Mutational analysis of a nanobody against a Selenomonas universal stress protein

A tryptophan in a helical segment was the most distinctive residue of the site examined on the target, a nucleotide-binding universal stress protein of the UspA family from Selenomonas. Around it lay aromatic, aliphatic and acidic side chains. The binder was a nanobody, numbered here sequentially rather than by an antibody convention. All structures and effects on binding were computed, and none was tested by experiment.

Target sequence: MKNLTRILVPVDSSAGADRAVTLAASLAQATGAVLDVLHVSYFDADTDDEQESWLPASIAGPVGRVGQEALERARKYVPASVTAVYHRRTGIPAEEILGFAAEKQAGLIVIGCRGLGVVEGFLLGSVSQEIVERATVSVVVAR

Starting nanobody sequence: DVQLQASGGGSVQAGGSLRLSCVASQNVGRFVYSGWYRQVPGSQRERVALIFRDYTRVAGSVEGRFTISRDNAKNSIYLQMNNLKPEDSAVYYCRALYRRYYWGQGTQVTVSS

In silico complex, binder last:
Amino acid sequence: MKNLTRILVPVDSSAGADRAVTLAASLAQATGAVLDVLHVSYFDADTDDEQESWLPASIAGPVGRVGQEALERARKYVPASVTAVYHRRTGIPAEEILGFAAEKQAGLIVIGCRGLGVVEGFLLGSVSQEIVERATVSVVVAR
Amino acid sequence: DVQLQASGGGSVQAGGSLRLSCVASQNVGRFVYSGWYRQVPGSQRERVALIFRDYTRVAGSVEGRFTISRDNAKNSIYLQMNNLKPEDSAVYYCRALYRRYYWGQGTQVTVSS
């Protein structure tokens, strides 16, 4: 049986991401896996600086315009006993998350149920749904 | 891989119009982000227009004169440039986000006074 060595948890600044990090950190602690905390932004500072001035808040907020804030928020839920590495990538969230998982050979992806977008009833956000549909490793949806 | 081909540049007198086109090399369905940028030699590229999902915006310096649009069926992004001014002279580049960011090759716009 192969042991779980890396757990990937994508984050934004949502409550859903908080729950996902909490669960992922607990699993990492229990298994000894390294926790990879990843934030993906649609824009990078080199070519699309000041994205808040170009996009209204209703759009800029959901797309994670403040990547450092999302990662710093996630740190609050990771115990010191867990080895965590924090990452930023630029691109389409689902594509970058899936690509990162393959690149690092993550054994598990932990995502929020409603973490990236508007929540309506029990619907998955579009990023979470795409990850569940396309991932080649186990996915846990934190509720 | 997707390749972007920008075209439609040329020389025009001040007050004239040009329409730039940016065509993807394969059927991509829909770009999440589409933008037009311009660069004068010796300066950094500056964004002049964007589409993000269904939201569009142009830079203040070209507001009322430039319009960005797209045709997903033709895998194309457009920049309609009206009432052109000499300061609009630059190499124009399209940029799009499909699975990753892609840049088009530049197309020169020259506006004479």

In the starting model, the tryptophan, target W54, was met by the nanobody's framework residue R47 and by L50, R57 and A59 of CDR2. Nanobody F52 lay against target Y42, F43, I59 and V63, while nanobody R47 and R95 formed salt bridges with target D48. CDR3 also reached target T90, G91, I92 and E95. At each step, a script introduced mutations into the best design so far, termed the baseline.

1. The combined CDR3 mutations R95→L, Y98→F and R99→I seemed to hurt predicted binding. In the baseline, nanobody R95 paired with target D48, R99 rested against target E95, and Y98 had no consistent partner. The variant could not be placed reliably, so its contacts were unknown. Removing positive charge beside acidic residues was a plausible cause, but no single mutation could be blamed. The starting design remained the baseline.

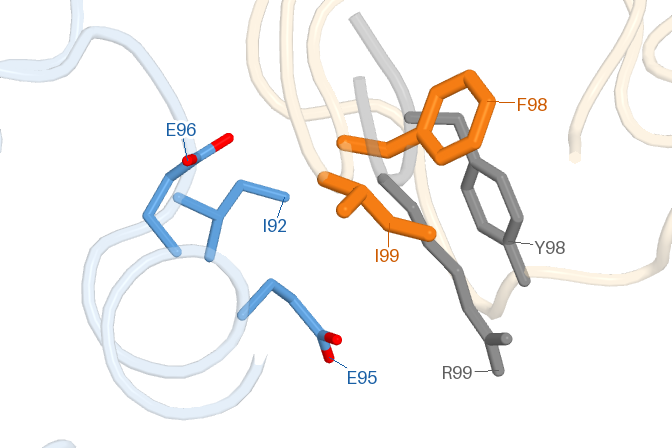
Nanobody R99→I and Y98→F near target I92, E95 and E96, with old side chains in gray, new ones in orange and target residues in blue. In every panel, a dashed line is a polar contact in that particular model; some don't hold up in repeat predictions, and the text doesn't count them.

2. Relative to the baseline, R53→F in CDR2 made the predicted interaction stronger. The arginine had formed a hydrogen bond with target Y42, whereas the phenylalanine settled against target L123. This suggested that a nonpolar residue suited this hydrophobic edge of the site better than a charged one, even at the cost of a hydrogen bond. The mutation was carried forward.

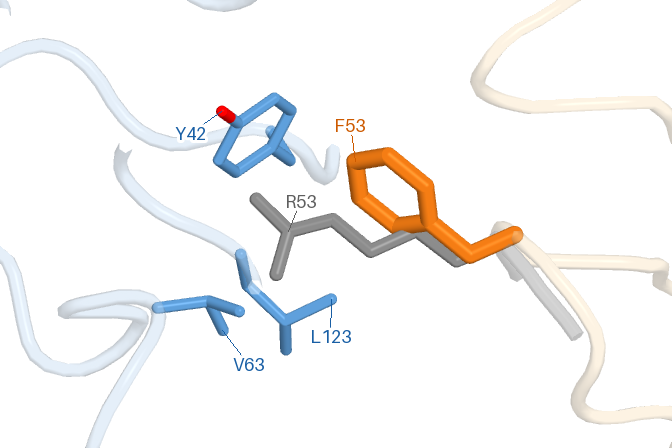
Nanobody R53→F with target Y42, V63 and L123.

3. Taken together, Y55→I in CDR2 and L97→W and R99→N in CDR3 were a large predicted loss for binding. Nanobody Y55 had covered target L55, P56 and I59, L97 had fitted against target G91 and I92, and R99 had touched target E95. No dependable binding geometry emerged for the variant. A bulky tryptophan may have crowded the target backbone, although the other mutations could equally have been responsible. All three were discarded.

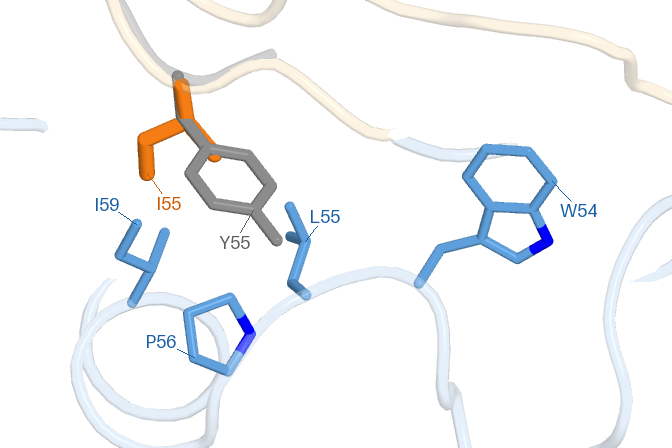
Nanobody Y55→I beside target W54, L55, P56 and I59, with the variant superimposed on the earlier design's pose.

4. The computed outcome of R95→K in CDR3 was essentially no change in engagement of the target. In this baseline the arginine formed its salt bridge with target D44, and the lysine formed one with target D49 instead. With several aspartates close together, a flexible, positively charged side chain could apparently find a partner in more than one way. Arginine was retained.

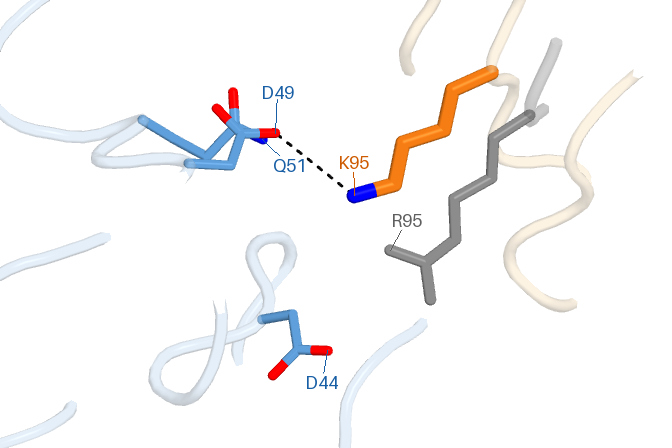
Nanobody R95→K with target D44, D49 and Q51.

5. Changing R95→Y, L97→I and Y101→H together in CDR3 appeared to hurt predicted binding badly. Beforehand, nanobody R95 paired with target D44, L97 lay against target G91 and I92, and Y101 touched target T90 while hydrogen bonding to the backbone of target Y42. The variant's position on the target was uncertain. As in step 1, a loss accompanied removal of the charge at nanobody position 95, though again alongside other mutations. The baseline was unchanged.

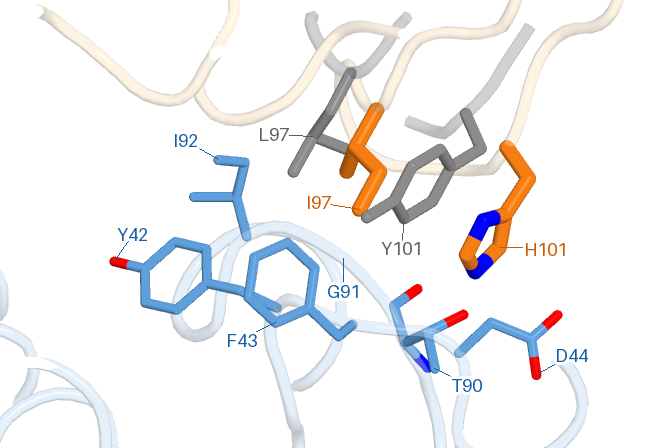
Nanobody Y101→H and L97→I near target Y42, F43, D44, T90, G91 and I92, with the variant superimposed on the earlier design's pose.

6. Compared with the baseline, Y33→W in CDR1 weakened the predicted interaction. The tyrosine had rested against target F43, and the tryptophan variant gave no trustworthy arrangement from which to read new contacts. The larger indole ring may have been hard to accommodate, or the tyrosine's hydroxyl may have been missed. The mutation was not kept.

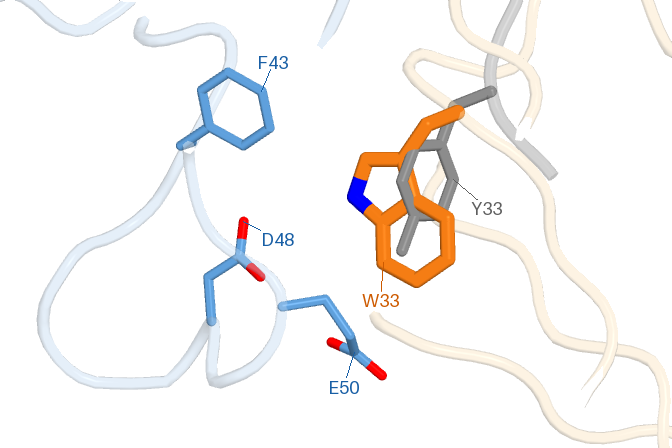
Nanobody Y33→W with target F43, D48 and E50.

7. In the models, R100→G in CDR3 was a large gain for binding. The arginine had made no persistent contact, whereas the glycine formed a hydrogen bond from main chain to main chain with T90, in a strand of the target. Elsewhere, nanobody L50 gained target L55, F53 gained target F122 and L97 gained target Y42, while nanobody F52 lost target V63. Glycine's small size and conformational freedom probably allowed the loop to lie against the strand. This variant became the baseline.

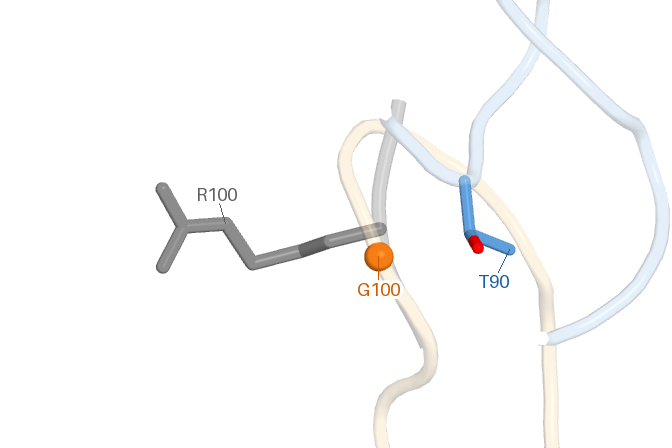
Nanobody R100→G beside target T90, with the old binder superimposed on the new pose.

8. The joint outcome of Y33→K in CDR1 and F52→L and R57→G in CDR2 was a large loss in predicted engagement. Nanobody Y33 had touched target F43 and hydrogen bonded to target E52; the lysine instead formed a salt bridge with target D49. Nanobody F52 had spanned target Y42, L55 and I59, but leucine reached only I59. Nanobody R57 had lain along target W54 and bonded to its backbone, whereas glycine merely grazed it. The hydrogen bond from nanobody Y101 to the target Y42 backbone also disappeared. The new salt bridge apparently could not offset these losses, whose separate costs were unresolved, and the set was dropped.

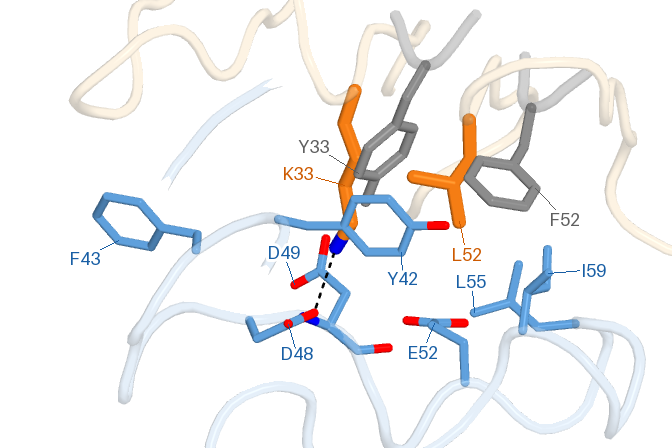
Nanobody F52→L and Y33→K with target Y42, F43, D48, D49, E52, L55 and I59.

9. The combination of Y33→N in CDR1 with D54→V and R57→K in CDR2 seemed to help predicted binding. The asparagine exchanged the tyrosine's contacts with target F43 and E52 for hydrogen bonds to target Q51 and the backbone of target Y42, a backbone bond that nanobody Y101 lost. Valine sat against target F122, which the aspartate had only brushed. Lysine stayed against target W54, though without the arginine's backbone hydrogen bond. A compact amide among polar groups and a nonpolar side chain beside an aromatic ring were both reasonable matches, but the gain belonged to the set. All three were carried forward.

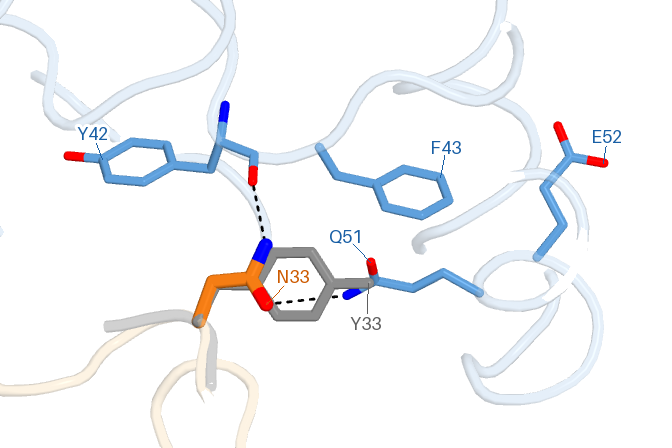
Nanobody Y33→N with target Y42, F43, Q51 and E52.

10. Relative to the new baseline, F52→P in CDR2 made the predicted interaction much weaker. The phenylalanine had bridged target Y42, F43, L55 and I59, and without it the complex could not be modeled with confidence. Proline could have both left this hydrophobic cluster uncovered and distorted the nanobody's backbone. Together with the leucine's shorter reach in step 8, this pointed to a need for a large ring. Phenylalanine was retained.

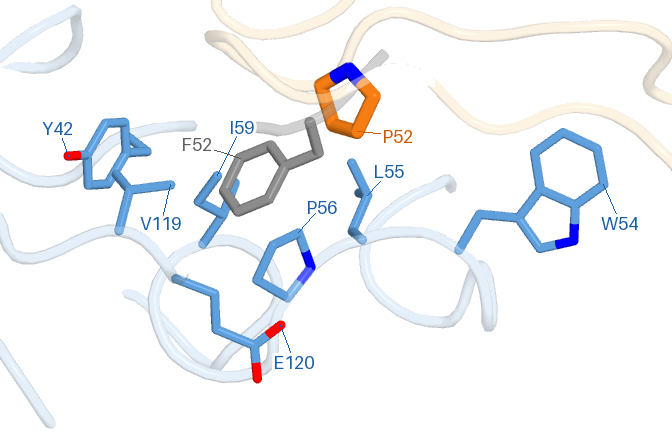
Nanobody F52→P with target Y42, W54, L55, P56, I59, V119 and E120.

11. By the computed estimate, Y101→F in CDR3 was of little consequence for binding. The tyrosine, which by now hydrogen bonded to target D48 and touched target T90, gave way to a ring that contacted both without the bond. Nanobody V32 also shifted from target Y42 to I92. The hydroxyl therefore appeared dispensable, but removing it offered no advantage, and the baseline stood.

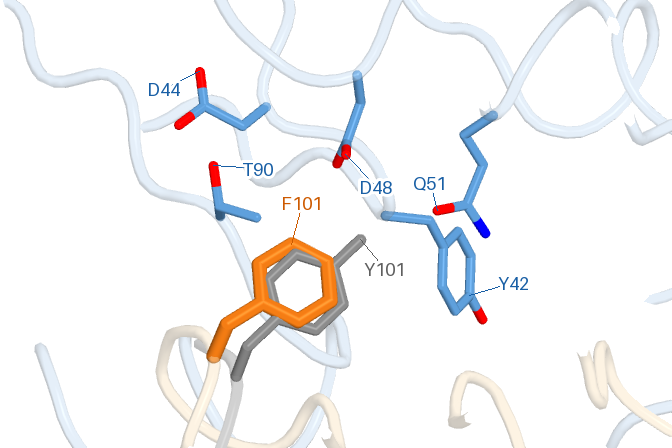
Nanobody Y101→F with target Y42, D44, D48, Q51 and T90.

12. The predicted outcome of V54→Y in CDR2 was no appreciable change in engagement. The tyrosine preserved the valine's contact with target F122 and extended to target G121. The extra contact brought no evident benefit, perhaps because a small nonpolar side chain already covered the useful part of this loop. Valine was kept.

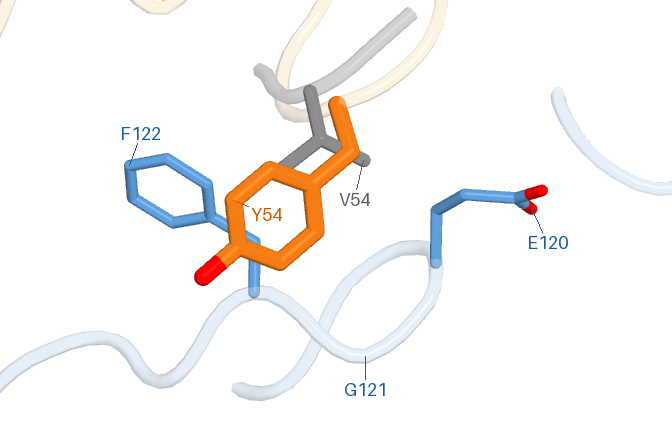
Nanobody V54→Y with target E120, G121 and F122.

13. The G100→M mutation in CDR3 appeared to hurt predicted binding severely. The main-chain hydrogen bond with target T90 vanished, and the methionine found no stable contact of its own. Because charged arginine and nonpolar methionine both fared far worse than glycine, bulk or backbone conformation was a likelier explanation than charge. Glycine remained in the baseline.

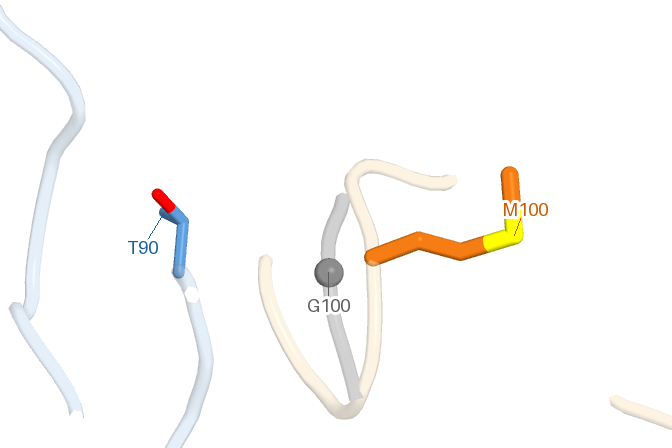
Nanobody G100→M beside target T90.

14. Against the baseline, Y55→F in CDR2 left the predicted interaction neither stronger nor weaker. The tyrosine's hydrogen bond to the backbone of target W54 was lost, while the ring kept its contacts with target L55 and P56 and added I59. Either aromatic residue seemed adequate for this nonpolar surface, and tyrosine was retained.

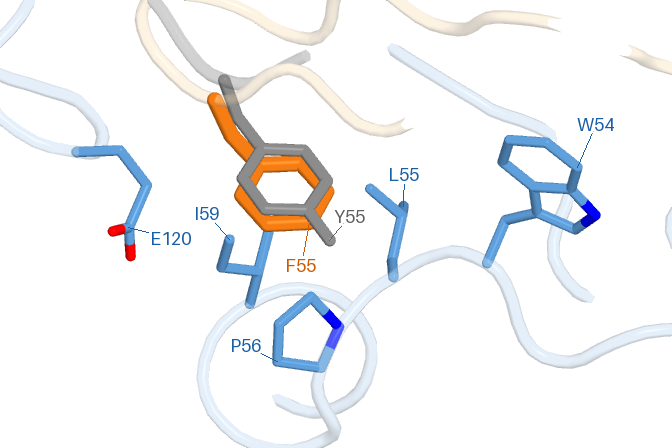
Nanobody Y55→F with target W54, L55, P56, I59 and E120.

15. As modeled, F53→A in CDR2 was roughly neutral for binding. The phenylalanine had touched target Y42, V119, F122 and L124, of which alanine kept V119 and F122. Nanobody V32 picked up target L124, R70 met target F122, and K57 bonded to the backbone of target S53, while nanobody N33 lost its bond to target Q51. These adjustments may have compensated for the missing ring. The gain in step 2 might thus have owed more to removing arginine than to adding an aromatic group, although the baselines differed. Phenylalanine stayed.

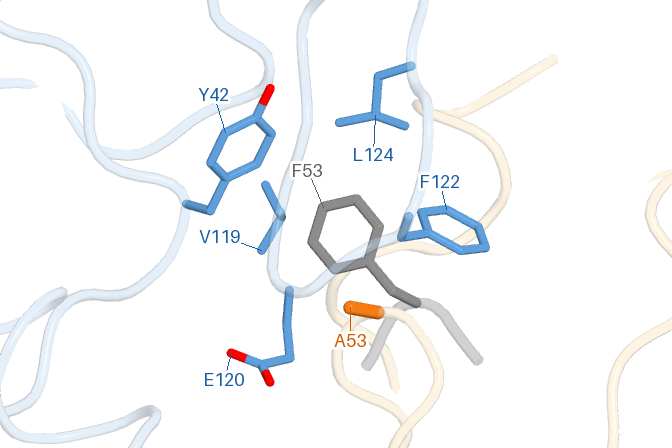
Nanobody F53→A with target Y42, V119, E120, F122 and L124.

16. The outcome of N33→E in CDR1 was a large loss in computed engagement. Glutamate kept the hydrogen bond to target Q51, but lost that to the target Y42 backbone and brought its negative charge close to target D48. Nanobody L97 lost target Y42 and G91, and R47 no longer rested against target Q51. New contacts from nanobody V32 to target G91 and F52 to target F122, and a salt bridge from R47 to target E50, did not make up the difference. Repulsion and the missing backbone bond were the likely causes, and asparagine was retained.

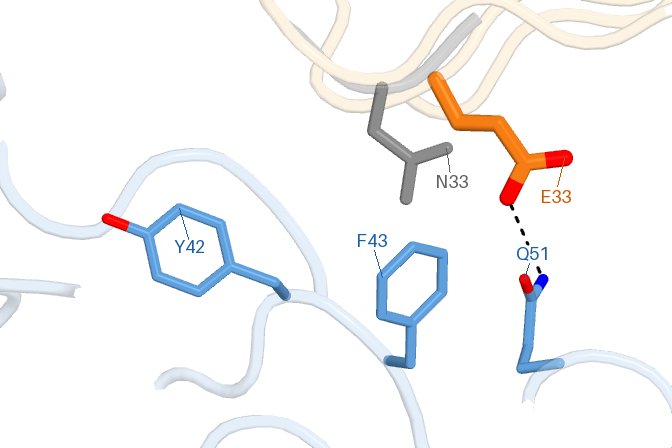
Nanobody N33→E with target Y42, F43 and Q51.

17. The V32→I mutation in CDR1 seemed to do little to predicted binding. Isoleucine maintained the valine's contact with target Y42 and also reached target I92. The position apparently accepted either branched, nonpolar side chain, and the baseline was left as it was.

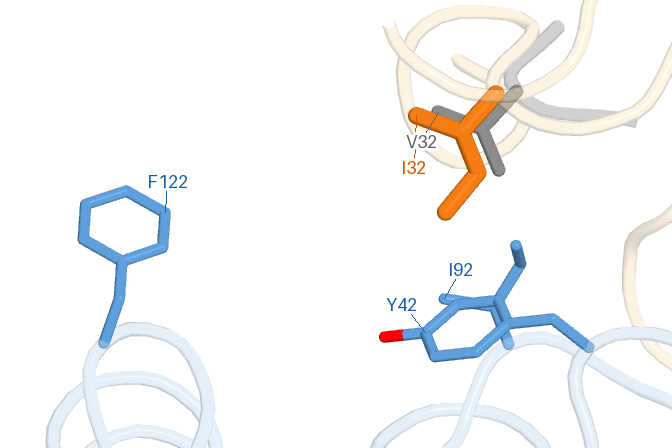
Nanobody V32→I with target Y42, I92 and F122.

The best design overall was the one obtained in step 9, carrying Y33→N, R53→F, D54→V, R57→K and R100→G. Its interface was modeled with confidence, and its predicted binding was far better than that of the starting nanobody.

Final nanobody sequence: DVQLQASGGGSVQAGGSLRLSCVASQNVGRFVNSGWYRQVPGSQRERVALIFFVYTKVAGSVEGRFTISRDNAKNSIYLQMNNLKPEDSAVYYCRALYRGYYWGQGTQVTVSS

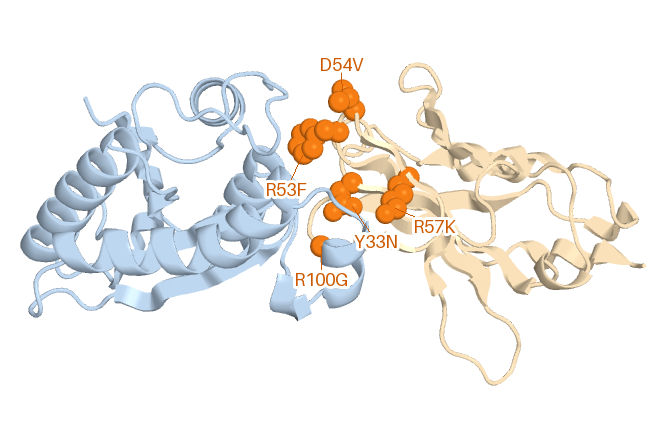
The whole final complex, with the target in pale blue, the nanobody in pale orange and side chains differing from the start as orange spheres.

The predictions favored a binder that covered the target's hydrophobic residues while approaching its strand closely. The clearest preferences were for glycine at nanobody position 100, bonding to the backbone of target T90, and phenylalanine at 52, spanning target Y42, F43, L55 and I59. Target W54 was covered by nanobody R47, L50, K57 and A59, and target I92 was held by nanobody L97 and the backbone of Y98, although none of these was varied alone. Either tyrosine or phenylalanine served at nanobody positions 55 and 101, and nonpolar residues of differing size were tolerated at 32, 53 and 54.

Near the target's acidic residues, the models were compatible with arginine or lysine at nanobody position 95 and a neutral amide at 33. Nanobody R99 formed salt bridges with target E96 and E103 despite lying near target R89, but its own contribution was never isolated. The predictions argued against a long side chain at nanobody position 100, proline at 52, glutamate or tryptophan at 33 and arginine at 53, and, more tentatively, against removing the positive charges at 95 and 99.